# Substitutions in an antibody Fv against a response regulator

The target is a response regulator transcription factor from Actinomycetes.

Target sequence: MEVVHLTRTELLVLRELTTGQTLAKVAGTTFTSVNTIKTHVRSIYRKLGVGSRAEAIARARELRLLK

Starting Fv, numbered sequentially along each chain: VH: EVQLVESGGGVVQPGGSLRLSCAASGFTLSSYDMHWVRQAPGKGLEWVSVIESVNGETYYADSVKGRFSISRDDSKNSLYLQMNSLRTEDTALYYCAKDEDYDDELDPSYWFIMDVWGQGTTVTVSS VL: QSVLTQPPSASGTPGQRVTISCSGSSSNFGSSLVNWYQQLPGTAPKLLIYSSSSRASGVPDRFSGSKSGTSASLAISGLQSEDEADYYCAANKRGGGYVFGGGTKLTVL

In silico complex, binder last:
């Protein structure tokens, strides 16, 4: 059985990804740069073992990381 | 034209060290994830290491972790692989490869897609 | 060691359709992303298929890829003698890194 640990910031970014917004919009909402958001997105996807937003959301729901 | 040229291969005894270089032309190396992949004689491809463009994070195959170190020098547009504590099973043709980012701001992605390869440099570890 | 399993060999005659399988565990195939590489004898590998089904630039449309669950497939229709090569599937490894399959040697009879 595999356990995935996302940081608080990664969970925040993951929730923002569910809104369908661009990385630029997510960066604005979280008061950070696009490059910082890309760093978090890559970390989230790597930890979840996925390569896309749709896969990340589906995997996160499967693991009960989202409500 | 995008090109990668590896160098620094040679013959070394077990326990020795060797530093491989990969010179990039036609693109800015630090803008892309960069990989080392090796192929032992008569065997398949084995991924060795990556240095990611974003934040410079590095990852290694379990077979080389703790012994190999990937790095880059942006001023020389070059990638390096420092290989320490070499073993006979490290004998291989070593390729460097450029990752291509098919990212979309609306649909961000994360996967490695090695679209450009060098021709390799040979490392032989024998006594 | 490889966590992506391919048959070690495959063969066909010119004009035939050949498929090469690539099987992994759910932990490696949590992503829909499988790439295929072609390695002609004595040459560096070349990207053939990316993102499971997209052809790289210059790759003939007789090459196609697909993925279902923990299995991916490369299909070559209208087999030609120049298709004789080693073929590797590959994917991102969970937790960081990359993995190649063991490779399939395709012989054109």
């Amino acid at each position: 059985m595999e356990v995935v640990h996302l940081t608080r910031t990664e969970l925040l970014v993951l929730r923002e990804l569910t809104t369908g917004q661009t990385l630029a919009k997510v960066a604005g909402t979280t008061f950070t740069s696009v490059n910082t958001i890309k760093t978090h997105v890559r970390s989230i996807y790597r930890k979840l073992g996925v390569g896309s937003r749709a896969e990340a959301i589906a995997r996160a729901r499967e693991l009960r990381l989202l409500k | 034209e995008v090109q990668l040229v590896e160098s620094g291969g040679g013959v070394v005894q077990p326990g020795g060290s060797l530093r491989l270089s990969c010179a990039a032309s036609g693109f800015t190396l630090s803008s892309y994830d960069m990989h080392w992949v090796r192929q032992a004689p008569g065997k398949g491809l084995e991924w060795v290491s990556v240095i990611e463009s974003v934040n410079g994070e590095t990852y290694y195959a379990d077979s080389v972790k703790g012994r190999f170190s990937i790095s880059r020098d942006d001023s020389k547009n070059s990638l390096y692989l420092q290989m320490n504590s070499l073993r006979t099973e490290d004998t291989a043709l070593y390729y460097c490869a450029k990752d291509e980012d098919y990212d979309d701001e609306l649909d961000p992605s994360y996967w490695f897609i090695m679209d450009v390869w060098g021709q390799g440099t040979t490392v032989t570890v024998s006594s | 060691q490889s966590v992506l399993t391919q048959p070690p060999s495959a063969s066909g005659t010119p004009g035939q359709r050949v498929t090469i399988s690539c099987s992994g565990s759910s932990s490696n195939f949590g992503s829909s992303l499988v790439n295929w590489y072609q390695q002609l004898p004595g040459t560096a590998p070349k990207l053939l298929i990316y993102s499971s089904s997209s052809r790289a630039s210059g790759v003939p449309d007789r090459f196609s890829g697909s993925k279902s669950g923990t299995s991916a497939s490369l299909a070559i229709s209208g087999l030609q003698s120049e298709d004789e090569a080693d073929y590797y599937c590959a994917a991102n490894k969970r937790g960081g890194g990359y993995v190649f399959g063991g490779g399939t040697k395709l012989t054109v009879l």

All structures and binding changes described here are computational predictions, not experimental observations.

## Heavy serine 109 to threonine; light serine 27 to proline and leucine 33 to phenylalanine

In the starting design, the first parent, heavy Ser109 grazes target Tyr45 and Gly51, while neither light residue holds a contact. Against the target, the variant is predicted to perform on par with the parent, which is kept. Its placement is uncertain, so contacts cannot explain the tie.

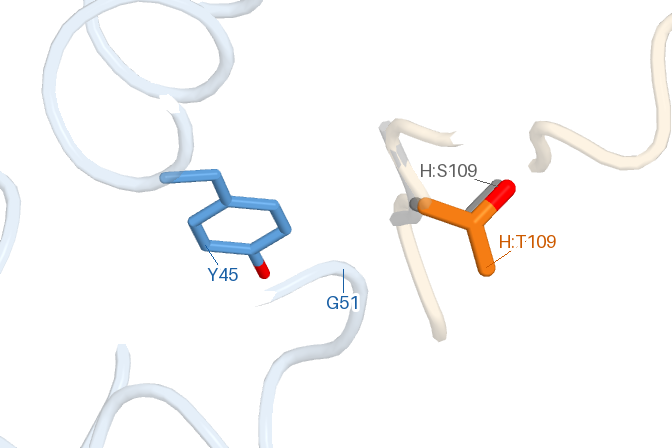
Heavy serine 109 to threonine beside target Tyr45 and Gly51, with the old side chain gray, the new one orange and target residues blue. In every panel, a dashed line is a polar contact in that particular model; the description keeps to bonds found in a majority of the models.

## Heavy valine 54 to lysine, aspartate 103 to isoleucine and tyrosine 110 to aspartate

Heavy Val54 rests against target Thr39 and Arg42, heavy Asp103 forms a salt bridge with target Lys38, and heavy Tyr110 lies against target Arg42, Tyr45 and Arg46. Of the two designs, the better predicted binder is the parent, which stays. The variant cannot be placed reliably, though losing a ring and a salt bridge together may be costly.

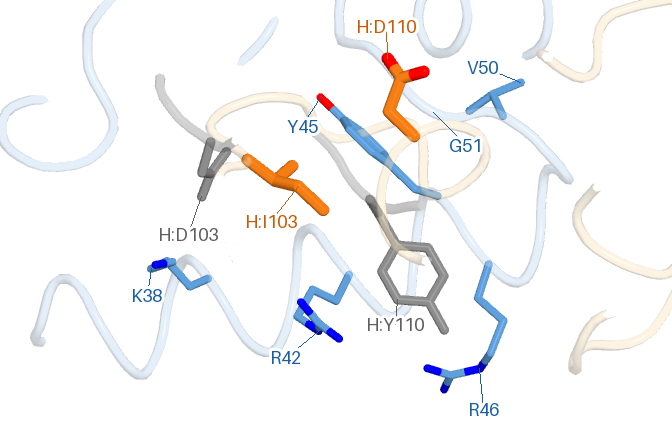
Heavy tyrosine 110 to aspartate and aspartate 103 to isoleucine, overlaid on the parent's pose near target Lys38, Arg42 and Tyr45.

## Heavy aspartate 33 to glutamate, glutamate 52 to leucine and aspartate 107 to asparagine

Heavy Asp33 pairs with target Arg42. Heavy Glu52 skims target Arg42 and Arg46, and heavy Asp107 skims target Ser52 and Arg53. The predicted effect on binding is unfavorable, and the parent stands. No dependable structure emerges, but removing acids near these arginines plausibly weakens electrostatic attraction.

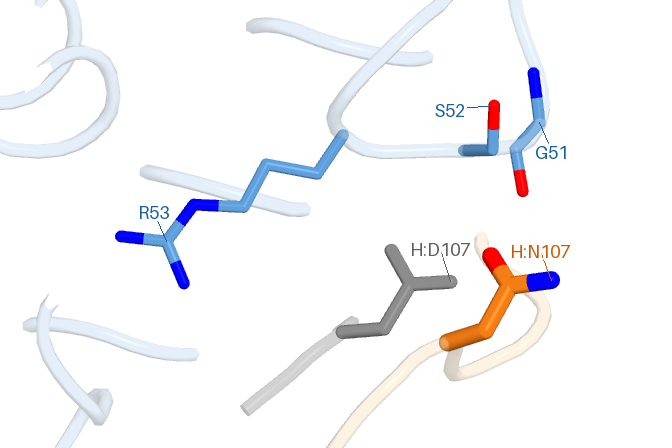
Heavy aspartate 107 to asparagine beside target Gly51, Ser52 and Arg53.

## Heavy asparagine 55, tyrosine 59 and serine 109, each to arginine

Heavy Tyr59 lies against target Arg46 and hydrogen-bonds to it, heavy Ser109 grazes target Tyr45 and Gly51, and heavy Asn55 has no stable partner. Relative to the parent, the computed binding outcome is a loss, and the variant is dropped. Its geometry is unresolved, but the arginine-rich target helix may repel the added positive charge.

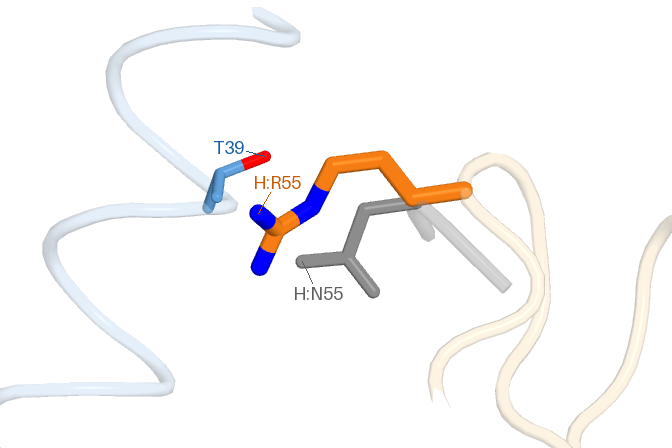
Heavy asparagine 55 to arginine, overlaid on the parent's pose near target Thr39.

## Heavy aspartate 103 to isoleucine and tyrosine 110 to leucine; light serine 31 to leucine

Heavy Asp103 pairs with target Lys38, heavy Tyr110 covers target Arg42, Tyr45 and Arg46, and light Ser31 brushes target Val50, Gly51 and Glu55. The variant is predicted to perform worse than the parent and is set aside. With no reliable placement, the lost salt bridge and ring are only possible causes.

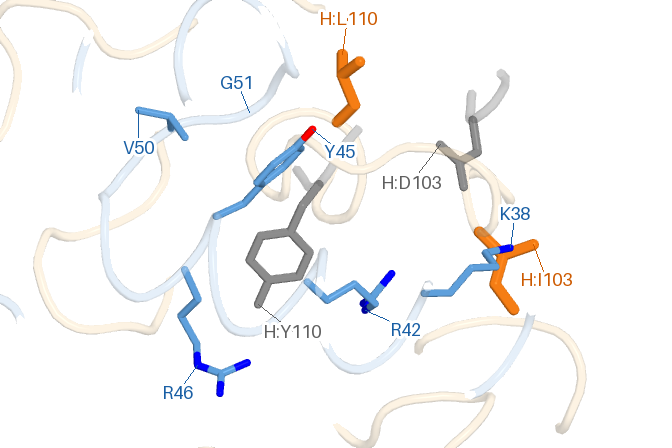
Heavy tyrosine 110 to leucine and aspartate 103 to isoleucine, overlaid on the parent's pose near target Lys38, Arg42 and Tyr45.

## Heavy tryptophan 111 to tyrosine; light arginine 94 to lysine

Heavy Trp111 rests on target Gly51. Light Arg94 pairs with target Glu2 and touches Gly49, close to the like charge of target Arg59. Of the two designs, the better predicted binder is the variant, which becomes the parent.

Heavy Tyr111 keeps the Gly51 contact and adds a hydrogen bond to target Glu55, while light Lys94 reproduces the arginine's contacts. Hydrogen bonds also appear from heavy Tyr110 to target Arg46 and between the backbones of light Gly30 and target Val50. The tyrosine hydroxyl suits a carboxylate partner and may contribute, although neither substitution is tested alone.

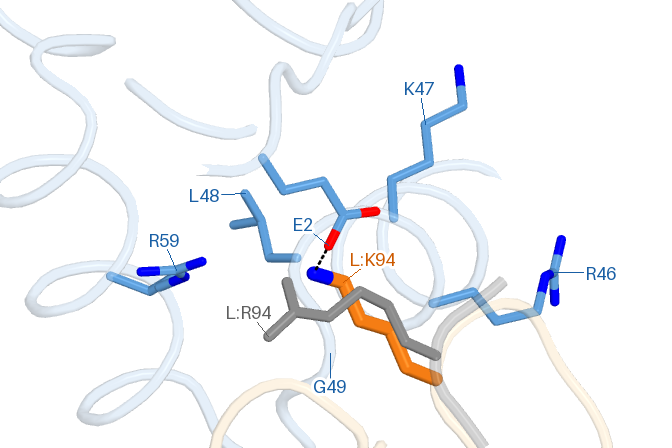
Light arginine 94 to lysine beside target Glu2, Gly49 and Arg59.

## Heavy tyrosine 111 to proline; light phenylalanine 29 to leucine and glycine 95 to aspartate

Heavy Tyr111 engages target Gly51 and Glu55, light Phe29 grazes target Gly49, and light Gly95 shares a backbone hydrogen bond with target Arg46. The predicted effect on binding is strongly unfavorable, so the parent remains. The pose is uncertain, but introducing proline and removing glycine could distort both CDR3 loops.

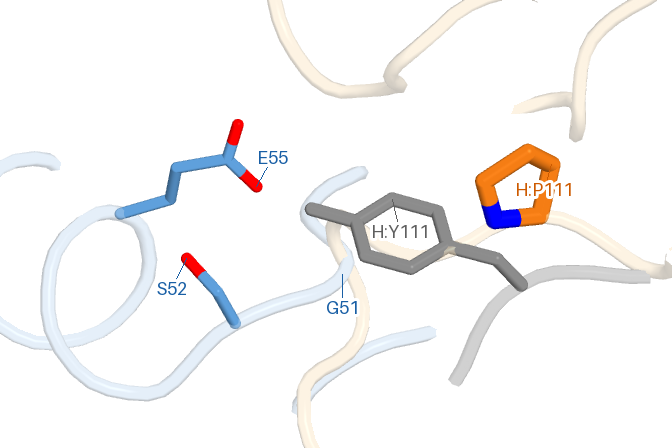
Heavy tyrosine 111 to proline, overlaid on the parent's pose near target Gly51, Ser52 and Glu55.

## Heavy valine 54 and proline 108, each to glycine; light lysine 94 to isoleucine

Heavy Val54 touches target Thr39, heavy Pro108 meets target Leu23 and Tyr45, and light Lys94 pairs with target Glu2. The modelled binding outcome is a loss against the parent, which is retained. No trustworthy pose results, though the glycines may sacrifice packing and loosen their loops.

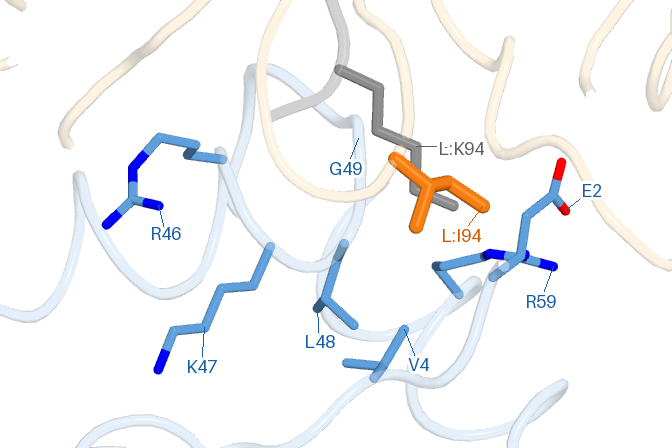
Light lysine 94 to isoleucine near target Glu2, Val4 and Leu48.

## Heavy aspartate 101 to asparagine and aspartate 103 to phenylalanine; light lysine 94 to isoleucine

Heavy Asp101 has no lasting contact, while heavy Asp103 and light Lys94 form salt bridges with target Lys38 and Glu2, respectively. Against the target, the variant is predicted to outperform the parent, and it takes over.

Heavy Phe103 lies against target Leu23, Lys38, Val41 and Arg42, and heavy Glu105 assumes the Lys38 salt bridge. Light Ile94 meets target Val4 and Leu48 and no longer places a positive charge near target Arg59. Covering these nonpolar patches probably outweighs the losses, which include the salt bridge from heavy Glu52 to target Arg42. The same isoleucine appears in the preceding variant, so the accompanying substitutions matter.

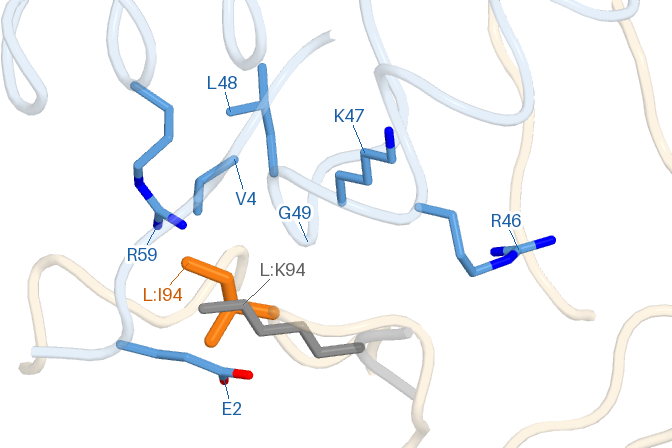
Light lysine 94 to isoleucine among target Glu2, Val4, Leu48 and Arg59.

## Light serine 27 and phenylalanine 29, each to glutamate, and glycine 30 to serine

The backbone of light Phe29 hydrogen-bonds to target Arg59. Light Ser27 skims target Met1, and light Gly30 skims target Gly49 and Arg59. Of the two designs, the parent is by far the better predicted binder and is kept. Light Glu29 holds no contact, and heavy Asp107 loses its grip on target Ser52 and Arg53, suggesting that the disturbance spreads beyond the light loop.

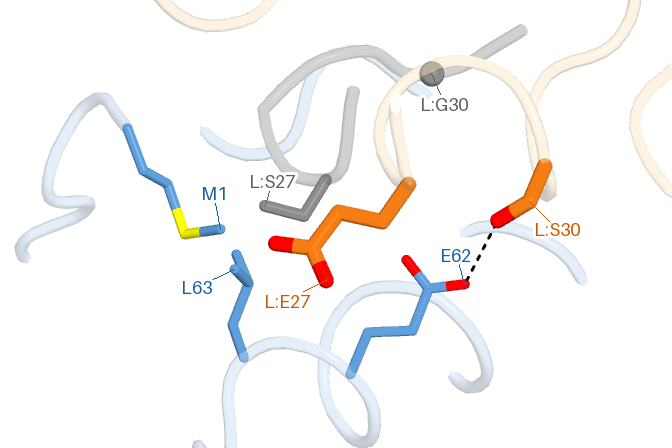
Light glycine 30 to serine and serine 27 to glutamate near target Met1, Glu62 and Leu63, with the parent overlaid on the new pose.

## Heavy valine 54 to lysine and aspartate 107 to threonine; light glycine 30 to leucine

Heavy Val54 touches target Arg42, heavy Asp107 contacts target Ser52 and hydrogen-bonds to Arg53, and light Gly30 grazes target Gly49 and Arg59. The predicted effect on binding is strongly favorable, making this variant the parent.

The new side chains explain little: heavy Lys54 only brushes target Thr39, heavy Thr107 keeps just a backbone bond to target Arg53, and light Leu30 has no stable partner. The benefit may be indirect, because target Arg46 gains a salt bridge from heavy Asp33 and packing from heavy Val50 and Glu52.

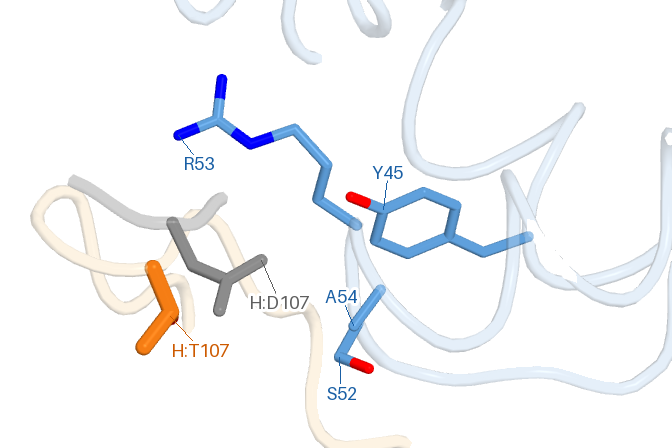
Heavy aspartate 107 to threonine beside target Tyr45, Ser52 and Arg53.

## Heavy proline 108 to isoleucine; light phenylalanine 29 to isoleucine

Heavy Pro108 sits against target Leu23 and Arg53, and its backbone bonds to target Tyr45 and Arg53. Light Phe29 is unengaged in this parent. The computed binding outcome is a loss, and the parent stays. Heavy Ile108 additionally reaches target Leu17 and Val41, but heavy Thr107 and Glu52 lose contacts with target Arg53 and Arg46, respectively. Proline's rigidity may matter more than extra nonpolar surface.

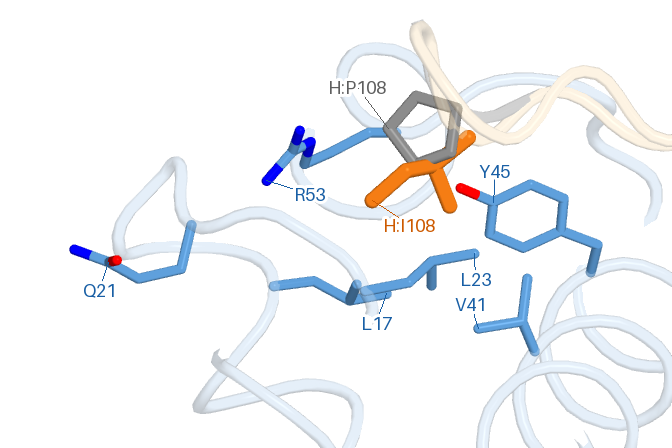
Heavy proline 108 to isoleucine among target Leu17, Leu23, Val41, Tyr45 and Arg53.

## Heavy phenylalanine 103 and threonine 107, each to aspartate; light isoleucine 94 to leucine

Heavy Phe103 covers target Leu23 and Lys38, the heavy Thr107 backbone bonds to target Arg53, and light Ile94 nestles against target Val4, Leu48 and Leu63. The variant is predicted to perform far worse than the parent and is discarded. It cannot be placed with confidence, but restoring both aspartates plausibly undoes part of the earlier gains.

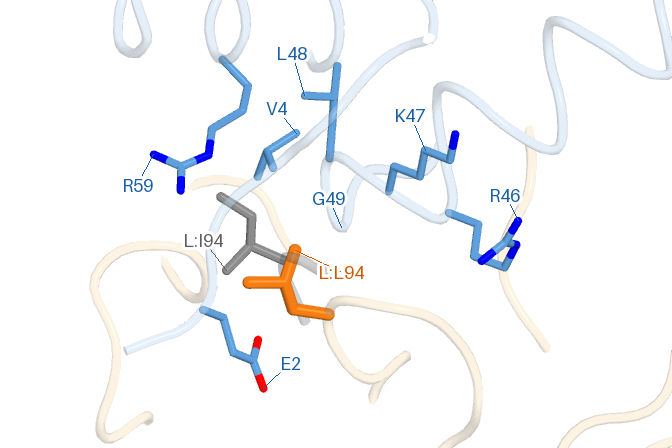
Light isoleucine 94 to leucine near target Val4 and Leu48.

## Heavy lysine 54 to asparagine and tyrosine 110 to tryptophan; light serine 31 to aspartate

Heavy Tyr110 contacts target Lys38, Val41, Arg42 and Tyr45 and shares a backbone bond with target Gly51. Heavy Lys54 grazes target Thr39, and light Ser31 skims target Gly49 to Gly51 and Glu55. Of the two designs, the parent is much the better predicted binder and remains.

The pose shifts. Heavy Trp110 loses target Val41, Tyr45 and Gly51, and target Arg46 separates from heavy Asp33, Val50 and Glu52. Light Asp31 bonds to target Ser52 but approaches the negative Glu55. Both excess bulk and repulsion may contribute.

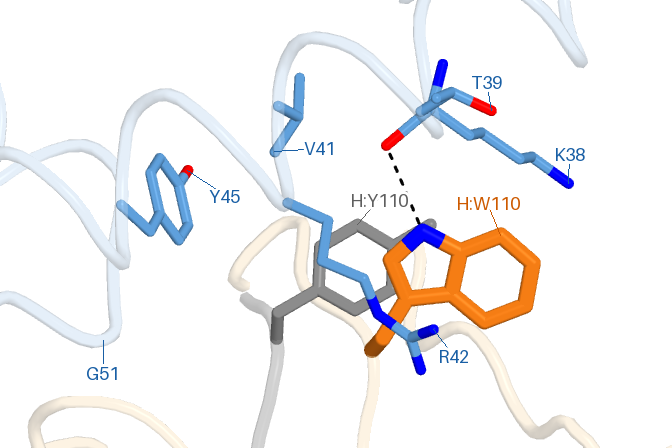
Heavy tyrosine 110 to tryptophan among target Lys38, Val41, Arg42, Tyr45 and Gly51.

## Heavy aspartate 99 to glutamate and tyrosine 110 to valine; light glycine 97 to lysine

Heavy Asp99 and light Gly97 lack steady partners, while heavy Tyr110 spans the target helix from Lys38 to Tyr45. Relative to the parent, the predicted binding outcome is a gain, and all three substitutions are carried forward.

Heavy Glu99, one methylene longer, forms salt bridges with target Arg42 and Arg46, although heavy Asp33 releases Arg42. Light Lys97 pairs with target Glu2. Heavy Val110 retains target Arg42, Tyr45 and the Gly51 backbone bond. The new charge pairs probably help, and the smaller valine may leave room for target Arg42 to reach the backbones of heavy Asn101 and Tyr102, as it now does.

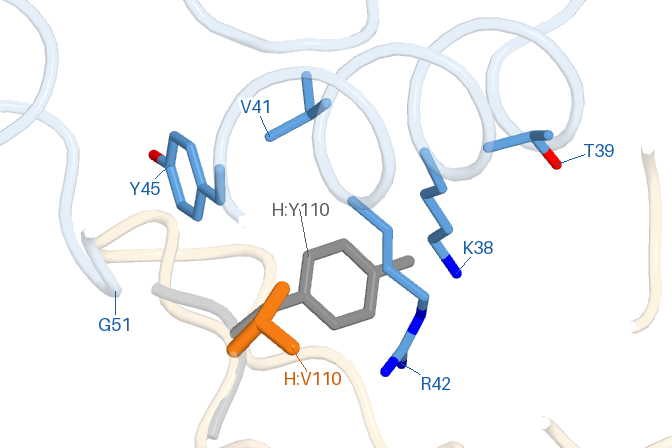
Heavy tyrosine 110 to valine among target Lys38, Arg42, Tyr45 and Gly51.

## Heavy tyrosine 102 to leucine; light phenylalanine 29 to tyrosine

Heavy Tyr102 bonds through its backbone to target Arg42. Light Phe29 does likewise to target Arg59 and rests against it and target Glu62. The modelled binding outcome is a wash, so the parent is kept. These contacts all persist, and light Tyr29 adds target Met1. Backbone bonds and a conserved ring probably account for the tolerance.

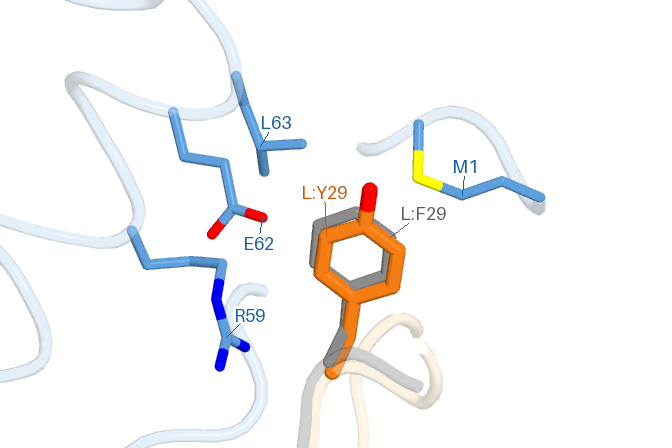
Light phenylalanine 29 to tyrosine beside target Met1, Arg59 and Glu62.

## Light phenylalanine 29 to leucine, serine 31 to glycine and leucine 33 to phenylalanine

Light Phe29 contacts target Arg59 and Glu62, light Ser31 touches target Val50 and hydrogen-bonds to Gly49 and Glu55, and light Leu33 touches target Gly51. The variant is predicted to perform on par with the parent, which stays. Light Leu29 and Gly31 largely disengage, while light Phe33 adds target Ser52 and light Asn28 picks up a backbone bond to target Arg59, perhaps compensating.

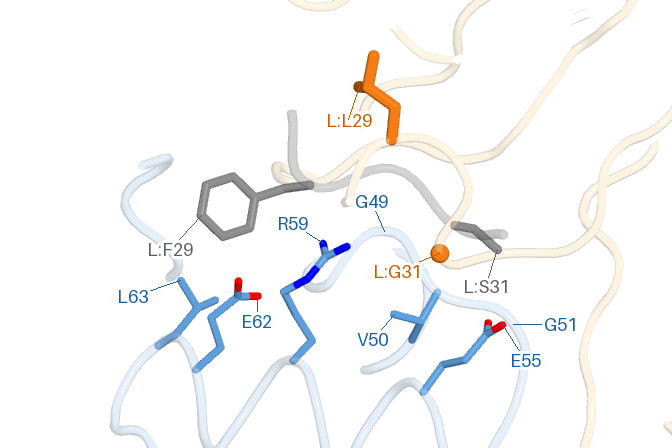
Light serine 31 to glycine and phenylalanine 29 to leucine near target Gly49, Glu55, Arg59 and Glu62.

## The resulting design and the target's preferences

The best design is the variant that introduces heavy Glu99, heavy Val110 and light Lys97. It also inherits heavy Lys54, Asn101, Phe103, Thr107 and Tyr111 and light Leu30 and Ile94. It is predicted to bind far better than the starting design, with a confidently modelled interface.

Final sequence: VH: EVQLVESGGGVVQPGGSLRLSCAASGFTLSSYDMHWVRQAPGKGLEWVSVIESKNGETYYADSVKGRFSISRDDSKNSLYLQMNSLRTEDTALYYCAKEENYFDELTPSVYFIMDVWGQGTTVTVSS VL: QSVLTQPPSASGTPGQRVTISCSGSSSNFLSSLVNWYQQLPGTAPKLLIYSSSSRASGVPDRFSGSKSGTSASLAISGLQSEDEADYYCAANKIGGKYVFGGGTKLTVL

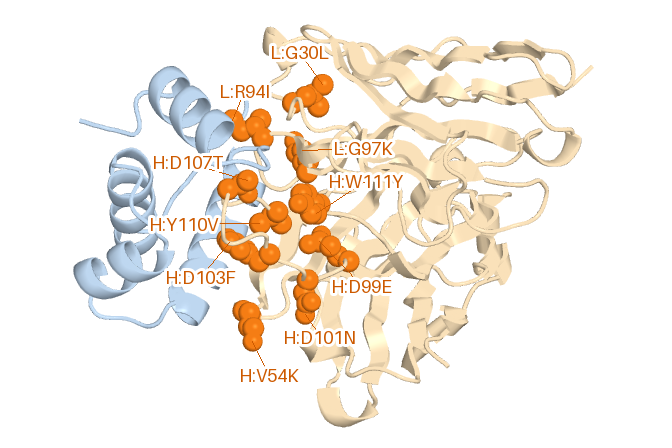
The final complex, with the target pale blue, the binder pale orange and side chains that differ from the start as orange spheres.

Because substitutions come in groups, individual preferences are inferences. The predictions favor acids at heavy 33, 52 and 99 around target Arg42 and Arg46, supported by packing from heavy Tyr59 and Phe112. They also favor an acid at heavy 105 for target Lys38 and a lysine at light 97 for target Glu2.

For the nonpolar patches, they favor phenylalanine at heavy 103 against target Leu23 and Val41, and isoleucine at light 94 against target Val4, Leu48 and Leu63. Rigid heavy Pro108 and compact heavy Val110 combine packing with backbone bonds to target Tyr45, Gly51 and Arg53. Light Gly95 and Gly96 bond to the target backbone, and the small, polar light Ser31 and Ser32 meet target Glu55.

The predictions disfavor variants that add arginines or strip acids near the target's arginines, replace heavy Pro108, put tryptophan at heavy 110 or proline at heavy 111, or bring acids into the first light-chain loop.